The target was the KH-like domain of the GTPase Der from Symbiobacterium thermophilum. Its site was a largely helical surface with a loop at one edge, and the binder was a 124-residue nanobody.

Target sequence: RRISTRELNDLVREAVALNPPPSDKGRRLKIFYATQPHVSPPGFVFFVNDSELVHFSYQRYLENQLRQTYAFEGTPINLYFRTRE

Starting nanobody: QVQLVESGGGLVQAGDSLRLACAASGITVGKALVGWFRQAPGKEREYIARIAPILSKTYYADSVKGRYTISRDNAKNTAYLQMNSLKPEDTANYYCAALTGGSGGLRVEEYDYWGQGTQVTVSS

This is the structural model for those sequences.
Amino acid sequence: RRISTRELNDLVREAVALNPPPSDKGRRLKIFYATQPHVSPPGFVFFVNDSELVHFSYQRYLENQLRQTYAFEGTPINLYFRTRE
Amino acid sequence: QVQLVESGGGLVQAGDSLRLACAASGITVGKALVGWFRQAPGKEREYIARIAPILSKTYYADSVKGRYTISRDNAKNTAYLQMNSLKPEDTANYYCAALTGGSGGLRVEEYDYWGQGTQVTVSS
């Protein structure tokens, strides 16, 4: 299943507003945008300020929101985080 | 302590409409995936609808698609199920449920909290 880039970024914006990422060493994860380059299995790339700020619990949170919002139950999905300046 | 309390059930005639409410306490409806299920006598509990906390995405079982609308009012901490064009086969005990952590939404086992149910009876 393919999610449009616009809708995916609306999801990210609302997910961050609902549960902001924690601070780590005085810095907070910032997600600039996301894309879905793959559909078999669904693969999502999140472009961030620093991929080392992506805590496992926050990655799990984003995965849960994708599964709940788009009904990916029982489907493997892959999340990738890329640092971008 | 989490409570879900359904209301709005009753006896109606075929073609009528009803609106069910699911009032929540101890959780925030806007942060949960809320689902509605129903159980007719002698049958297993059947998924009918859910609303996601993000983007307010809604999903419906084929048996109710186009006739039922799930919604929520975050200010009242309440979810709703608007049921239109009711049929005798819609007769069942209706349950709301909430999933606060994890993924899913189609299976009974995936929901963390359940209401006690409200009876809907549709006469021909």

All structures and outcomes here were computed, and none was tested by experiment. Numbering runs sequentially along each chain and follows no antibody scheme.

On the target, one helical stretch presented nonpolar L11, A15 and L18 alongside acidic E7, D10 and E14. Another supplied Q65, R67, Q68, T69 and Y70, leading into a loop with A71 and E73. The nanobody's CDR2 spanned both stretches, with support from CDR1 and CDR3. Each mutant was built on the running best, initially the starting design, and compared with it. All swaps were in the binder.

## Mutant 1

R50->Y in CDR2 came with L99->V in CDR3. R50 had grazed the target's Q68, A71 and E73, and L99 only Q68. Predicted affinity was lower than for the running best. No reliable pose emerged, and the pair alone could not show which swap was responsible.

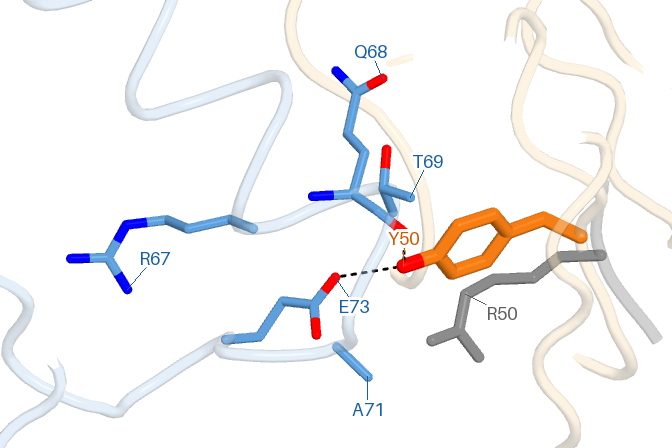
R50->Y near target R67, Q68, T69, A71 and E73, with the old side chain gray, the new one orange and target residues blue. Dashes in these pictures mark polar contacts in a single prediction; the text follows the consensus of the predictions, so the two can differ.

## Mutant 2

L33->V shortened a CDR1 side chain that rested against target Q68. With this swap present, the binder's hold was predicted to loosen. The complex was too uncertain to read, but in this sequence background valine may have fallen short of Q68.

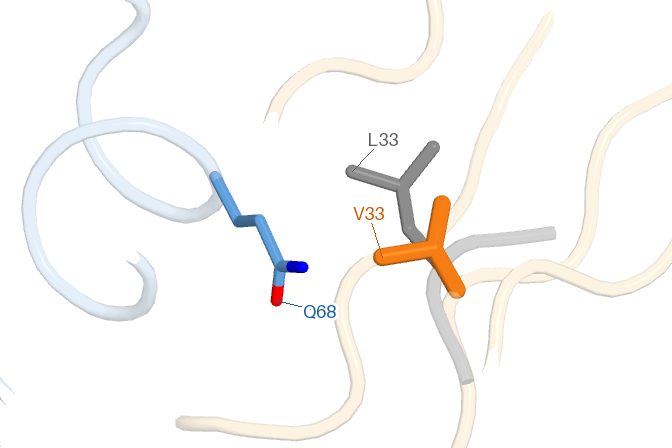
L33->V beside target Q68.

## Mutant 3

K57->S replaced the CDR2 lysine that formed a salt bridge with target E7 and lay against T69. The prediction was that it weakened binding. The binder could not be placed with confidence, plausibly because serine lacked both the charge and the reach to pair with E7.

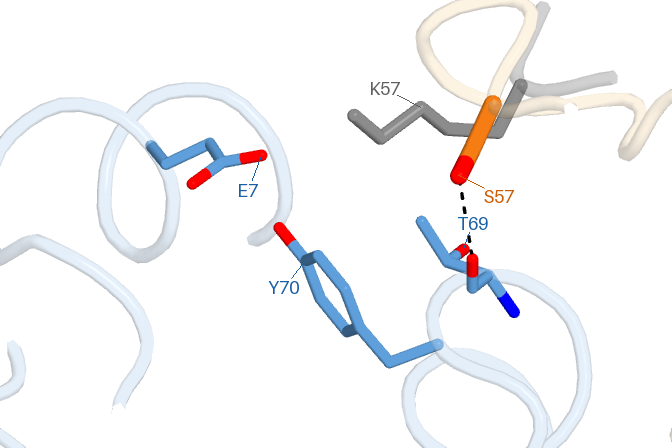
K57->S with target E7, T69 and Y70.

## Mutant 4

R50->Y was tried alone, changing the arginine that brushed target Q68, A71 and E73. In this mutant, the modelled interaction was disfavoured, and no dependable pose was found. Tyrosine was thus enough to cause a loss, perhaps by removing a positive charge near acidic E73.

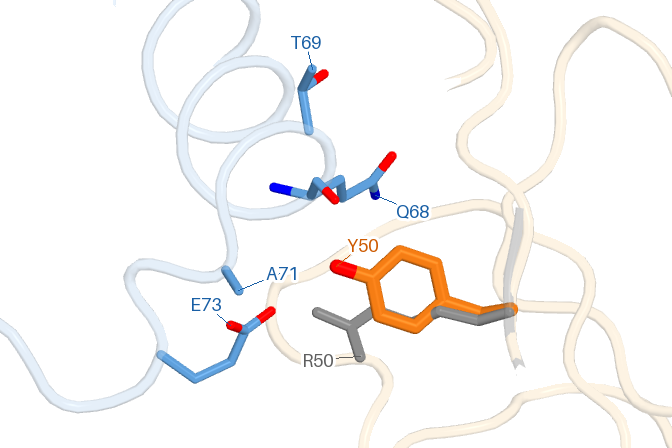
R50->Y laid onto the earlier design's pose, with target Q68, T69, A71 and E73.

## Mutant 5

K57->L put a branched hydrocarbon where lysine had met target E7 and T69. Computed affinity fell below that of the running best, and the new contacts were unresolved. Leucine offered more packing surface than serine, but apparently nothing that replaced the salt bridge.

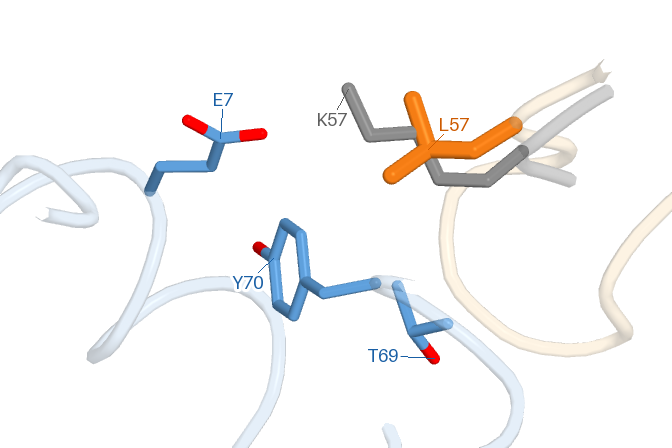
K57->L with target E7, T69 and Y70.

## Mutant 6

A52->G and I54->V trimmed CDR2 at two points. A52 had skimmed target Q68 and T69, while I54 sat among L11, E14, A15, L18 and Q65. With both present, the hold was expected to slacken. No clear pose resulted. Glycine may have made the loop too flexible, though the swaps were not separated.

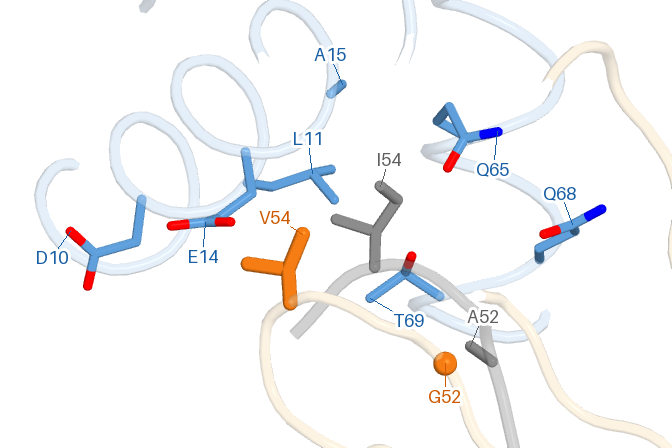
A52->G and I54->V with target D10, L11, E14, A15, Q65, Q68 and T69.

## Mutant 7

L55->K changed a CDR2 leucine that lay across target D10, L11 and E14 and hydrogen-bonded to E14 through its backbone. Binding was predicted to weaken, with no trustworthy geometry. Although the acidic neighbours might seem to invite lysine, leucine's nonpolar fit against L11 probably mattered more.

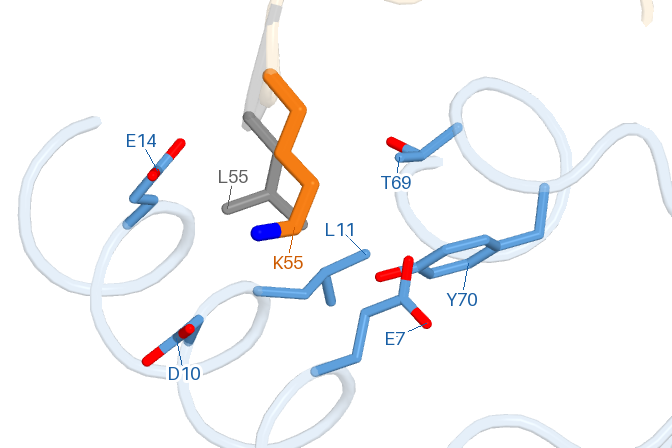
L55->K with target E7, D10, L11, E14, T69 and Y70.

## Mutant 8

L55->N placed an amide where leucine had covered target D10, L11 and E14. The computed interaction was less favourable, and the binder's placement was uncertain. Asparagine resembles leucine in outline, so the loss suggested that polarity was costly here.

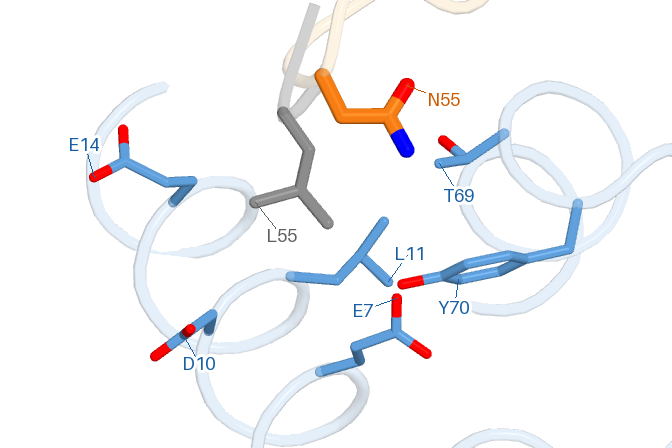
L55->N with target E7, D10, L11, E14, T69 and Y70.

## Mutant 9

R50->Y was combined with L99->M. Both old residues had lightly touched target Q68, and R50 also A71 and E73. Predicted affinity dropped relative to the running best, without a credible pose. Since R50->Y had already lost alone, this said little about methionine.

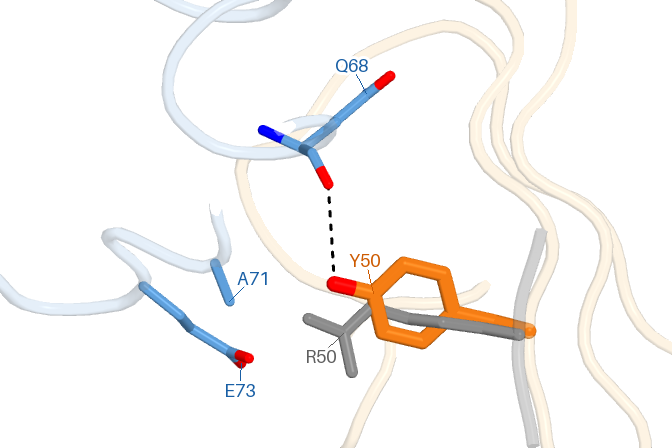
R50->Y near target Q68, A71 and E73.

## Mutant 10

I54->E was paired with G102->Y in CDR3. I54 had occupied the patch around target L11, E14 and A15, and the backbone of G102 had hydrogen-bonded to Q68. With these swaps, the modelled grip loosened and the pose became unreliable. Glutamate could have been repelled by E14, or tyrosine could have distorted the CDR3 backbone, but neither was tested alone.

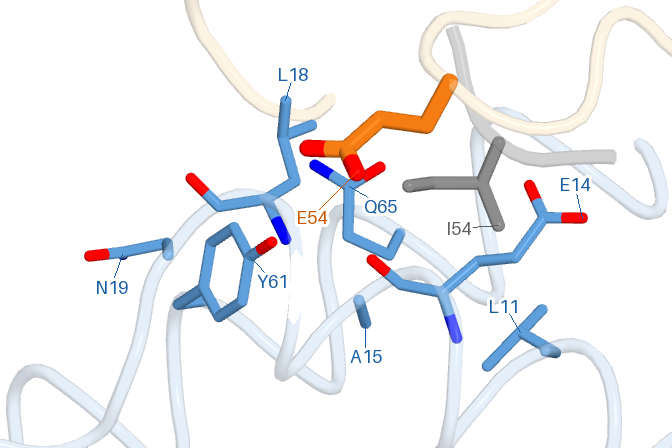
I54->E laid onto the earlier design's pose, with target L11, E14, A15, L18, N19, Y61 and Q65.

## Mutant 11

L55->S left a small hydroxyl side chain in place of the leucine against target D10, L11 and E14. The computation pointed to weaker binding and gave no firm contacts. Serine was probably too small and polar to cover L11.

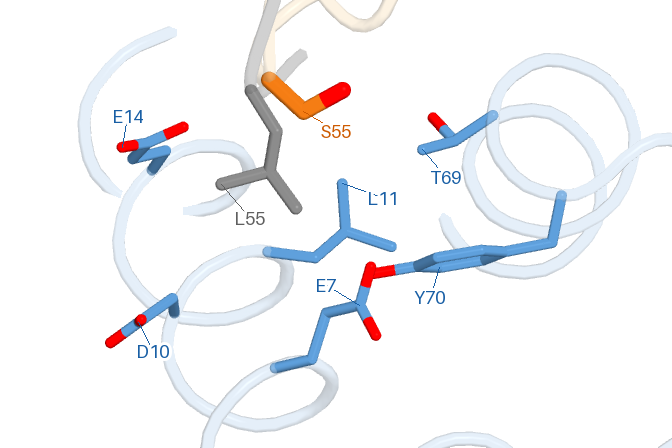
L55->S with target E7, D10, L11, E14, T69 and Y70.

## Mutant 12

L33->W enlarged the CDR1 residue that leaned on target Q68. Interaction with the target was predicted to be disfavoured. With no settled pose to inspect, crowding by the large indole ring remained only a possible explanation.

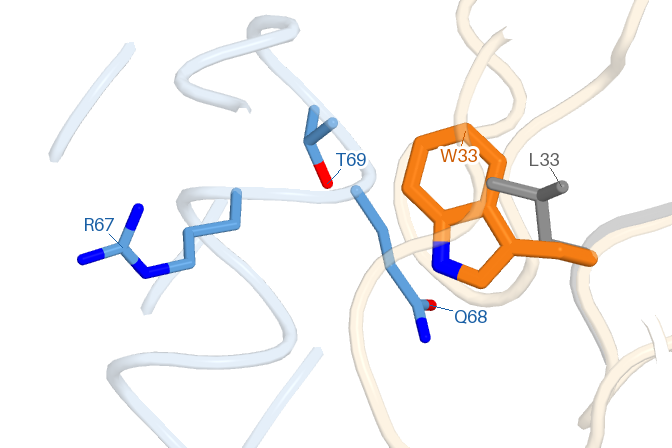
L33->W laid onto the earlier design's pose, with target R67, Q68 and T69.

## Mutant 13

L55->F came with S103->P in CDR3. L55 had contacted target D10, L11 and E14, and S103 had rested on R67. Modelled affinity was lower than for the running best, and the arrangement was unclear. The aromatic ring may have fitted poorly, or proline may have constrained the loop.

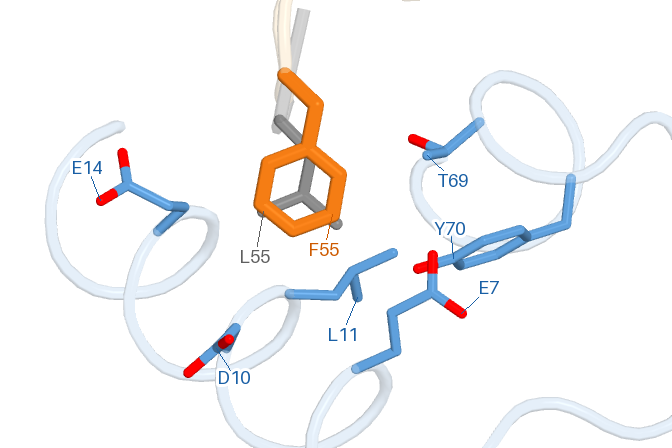
L55->F with target E7, D10, L11, E14, T69 and Y70.

## Mutant 14

S103->Q lengthened the polar side chain next to target R67. With glutamine present, the hold was predicted to ease. No convincing complex was obtained, so the contacts offered no explanation.

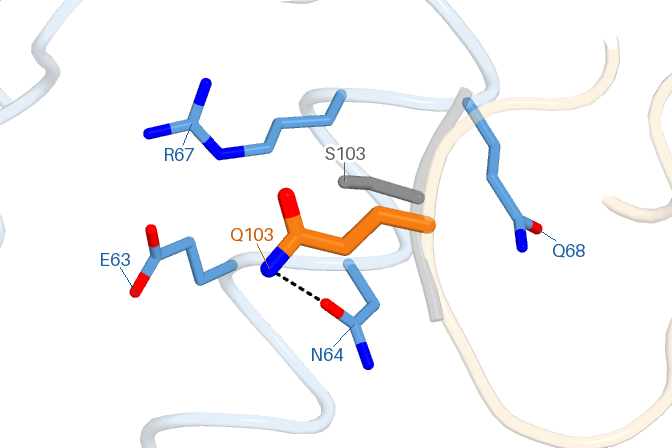
S103->Q with target E63, N64, R67 and Q68.

## Mutant 15

L55->V substituted a shorter nonpolar residue for the leucine on target D10, L11 and E14. The expected effect was weaker binding, with the pose left in doubt. Alongside the other swaps here, this suggested that leucine's length and shape mattered as well as its hydrophobicity.

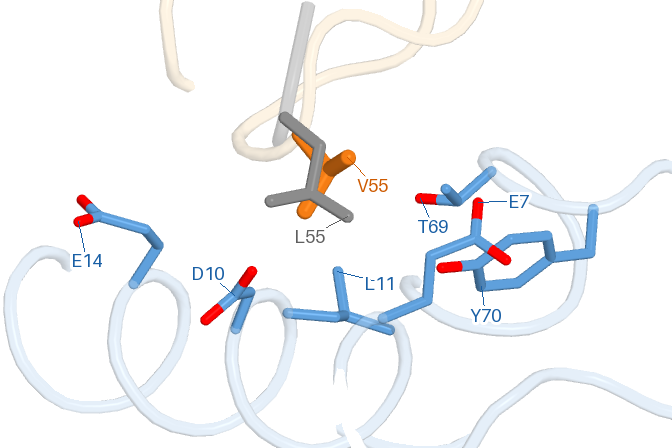
L55->V with target E7, D10, L11, E14, T69 and Y70.

## Mutant 16

K57->M exchanged the lysine at target E7 and T69 for an uncharged chain of similar shape. The computed interaction was disfavoured, and no secure placement emerged. Serine, leucine and methionine had now all lost, making the positive charge the likeliest requirement.

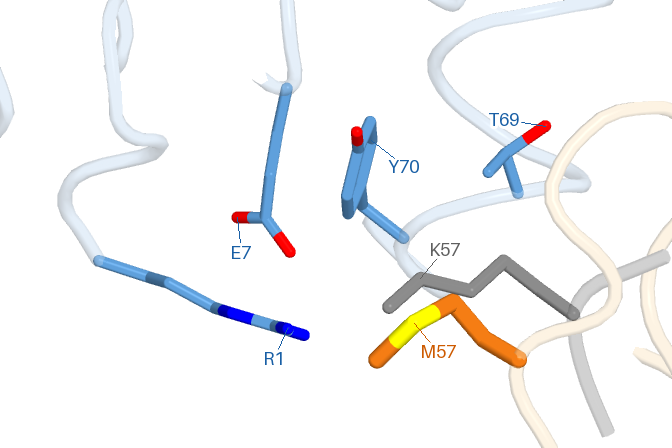
K57->M with target R1, E7, T69 and Y70.

## Mutant 17

S103->R introduced a long, basic side chain where serine had touched target R67. Predicted affinity was higher, and this mutant became the running best.

R103 still lay against R67, bringing two positive charges close together. Arginines can stack through their flat guanidinium groups, which might have offset the repulsion in a way that gave more than glutamine could. The contacts themselves did not explain the gain.

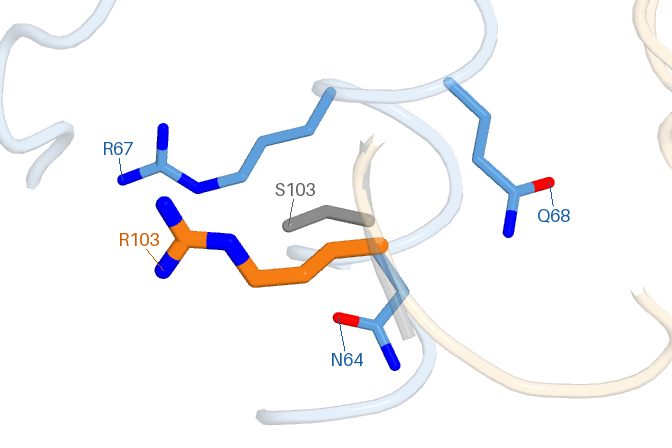
S103->R with target N64, R67 and Q68.

## Mutant 18

L33->V was made on the design carrying R103, shortening the leucine against target Q68. With valine present, the hold was predicted to tighten, and the swap was carried forward.

V33 kept the contact with Q68, while the interface shifted elsewhere. The backbones of binder T100 and G101 now hydrogen-bonded to Q68 in place of G102. Binder K57 gained contact with target Y70, while binder Y59 lost its packing against target T69 and its hydrogen bond to that residue's backbone. The smaller side chain may have let CDR3 resettle around Q68. Because the same swap had lost in mutant 2, its benefit appeared to depend on R103.

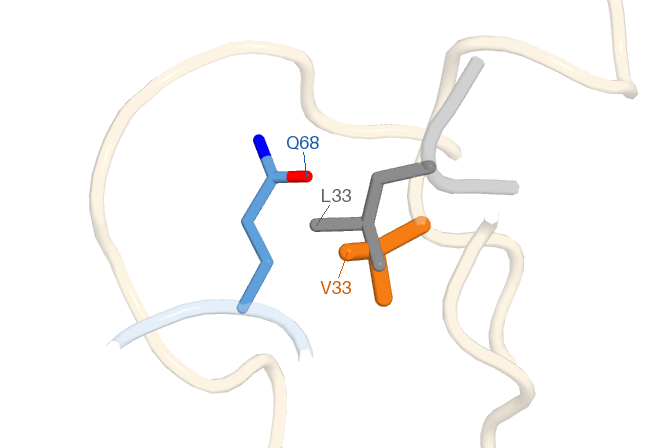
L33->V beside target Q68.

## Mutant 19

I54->V and Y59->I were made together in CDR2. In the running best, I54 touched target L11, E14 and Q65. Y59 lay against target Y70 and A71 and hydrogen-bonded to R1 and the backbone of Y70. The prediction was that the pair strengthened binding, and both were kept.

V54 contacted L11, A15 and Q65, while I59 gave up the hydrogen bonds and only grazed A71. These contacts did not account for the gain, and neither swap could be credited alone. I54->V had also been part of the loss in mutant 6, so its partner swap or the background probably mattered.

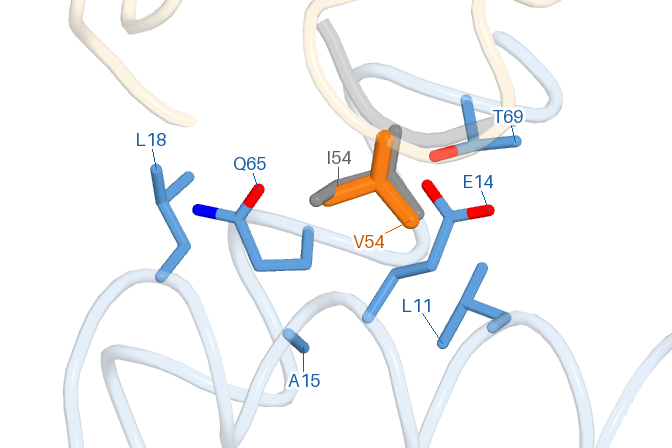
I54->V with target L11, E14, A15, L18, Q65 and T69.

## The overall best

Mutant 19 was the best design, carrying L33->V, I54->V, Y59->I and S103->R. It was predicted to be far better than the start, and its interface was modelled with confidence.

Final nanobody: QVQLVESGGGLVQAGDSLRLACAASGITVGKAVVGWFRQAPGKEREYIARIAPVLSKTIYADSVKGRYTISRDNAKNTAYLQMNSLKPEDTANYYCAALTGGRGGLRVEEYDYWGQGTQVTVSS

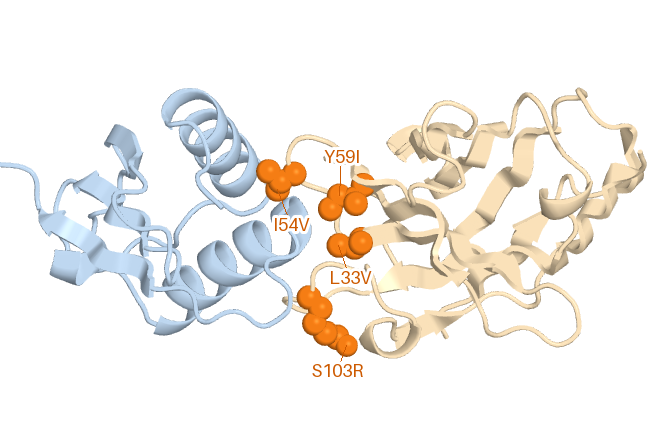
The whole final complex, with the target pale blue, the binder pale orange and side chains that differ from the start as orange spheres.

## What the target wanted

The predictions favoured a CDR2 that combined aliphatic packing with positive charge. Binder position 54 held isoleucine or valine against target L11, A15 and Q65. Binder L55 covered L11 and its acidic neighbours and kept a backbone hydrogen bond to E14, while binder K57 paired with E7. Binder R50, despite its faint starting contacts, ended up hydrogen-bonded to the backbones of target Q68 and T69.

Target Q68 was the other focus. Binder V33 and P53 pressed against it, and the backbones of T100 and G101 hydrogen-bonded to it. At the margins, binder K31 met target L18, and binder L106 met A71 and E73. Arginine was favoured at binder position 103, and valine at 33 only in its company, although R103 was no longer among the final contacts. Tyrosine at 59 was dispensable, at least alongside V54.

The predictions argued against neutral residues at binder position 57, against polar, charged or shorter residues at 55, and against tyrosine at 50, tryptophan at 33 or glutamine at 103. A52->G, I54->E, L55->F, G102->Y, S103->P and the swaps at 99 were tried only in losing pairs, so the case against each was weaker. Overall, the favoured binder kept R50, L55 and K57, with compact nonpolar side chains at 33 and 54 and arginine at 103.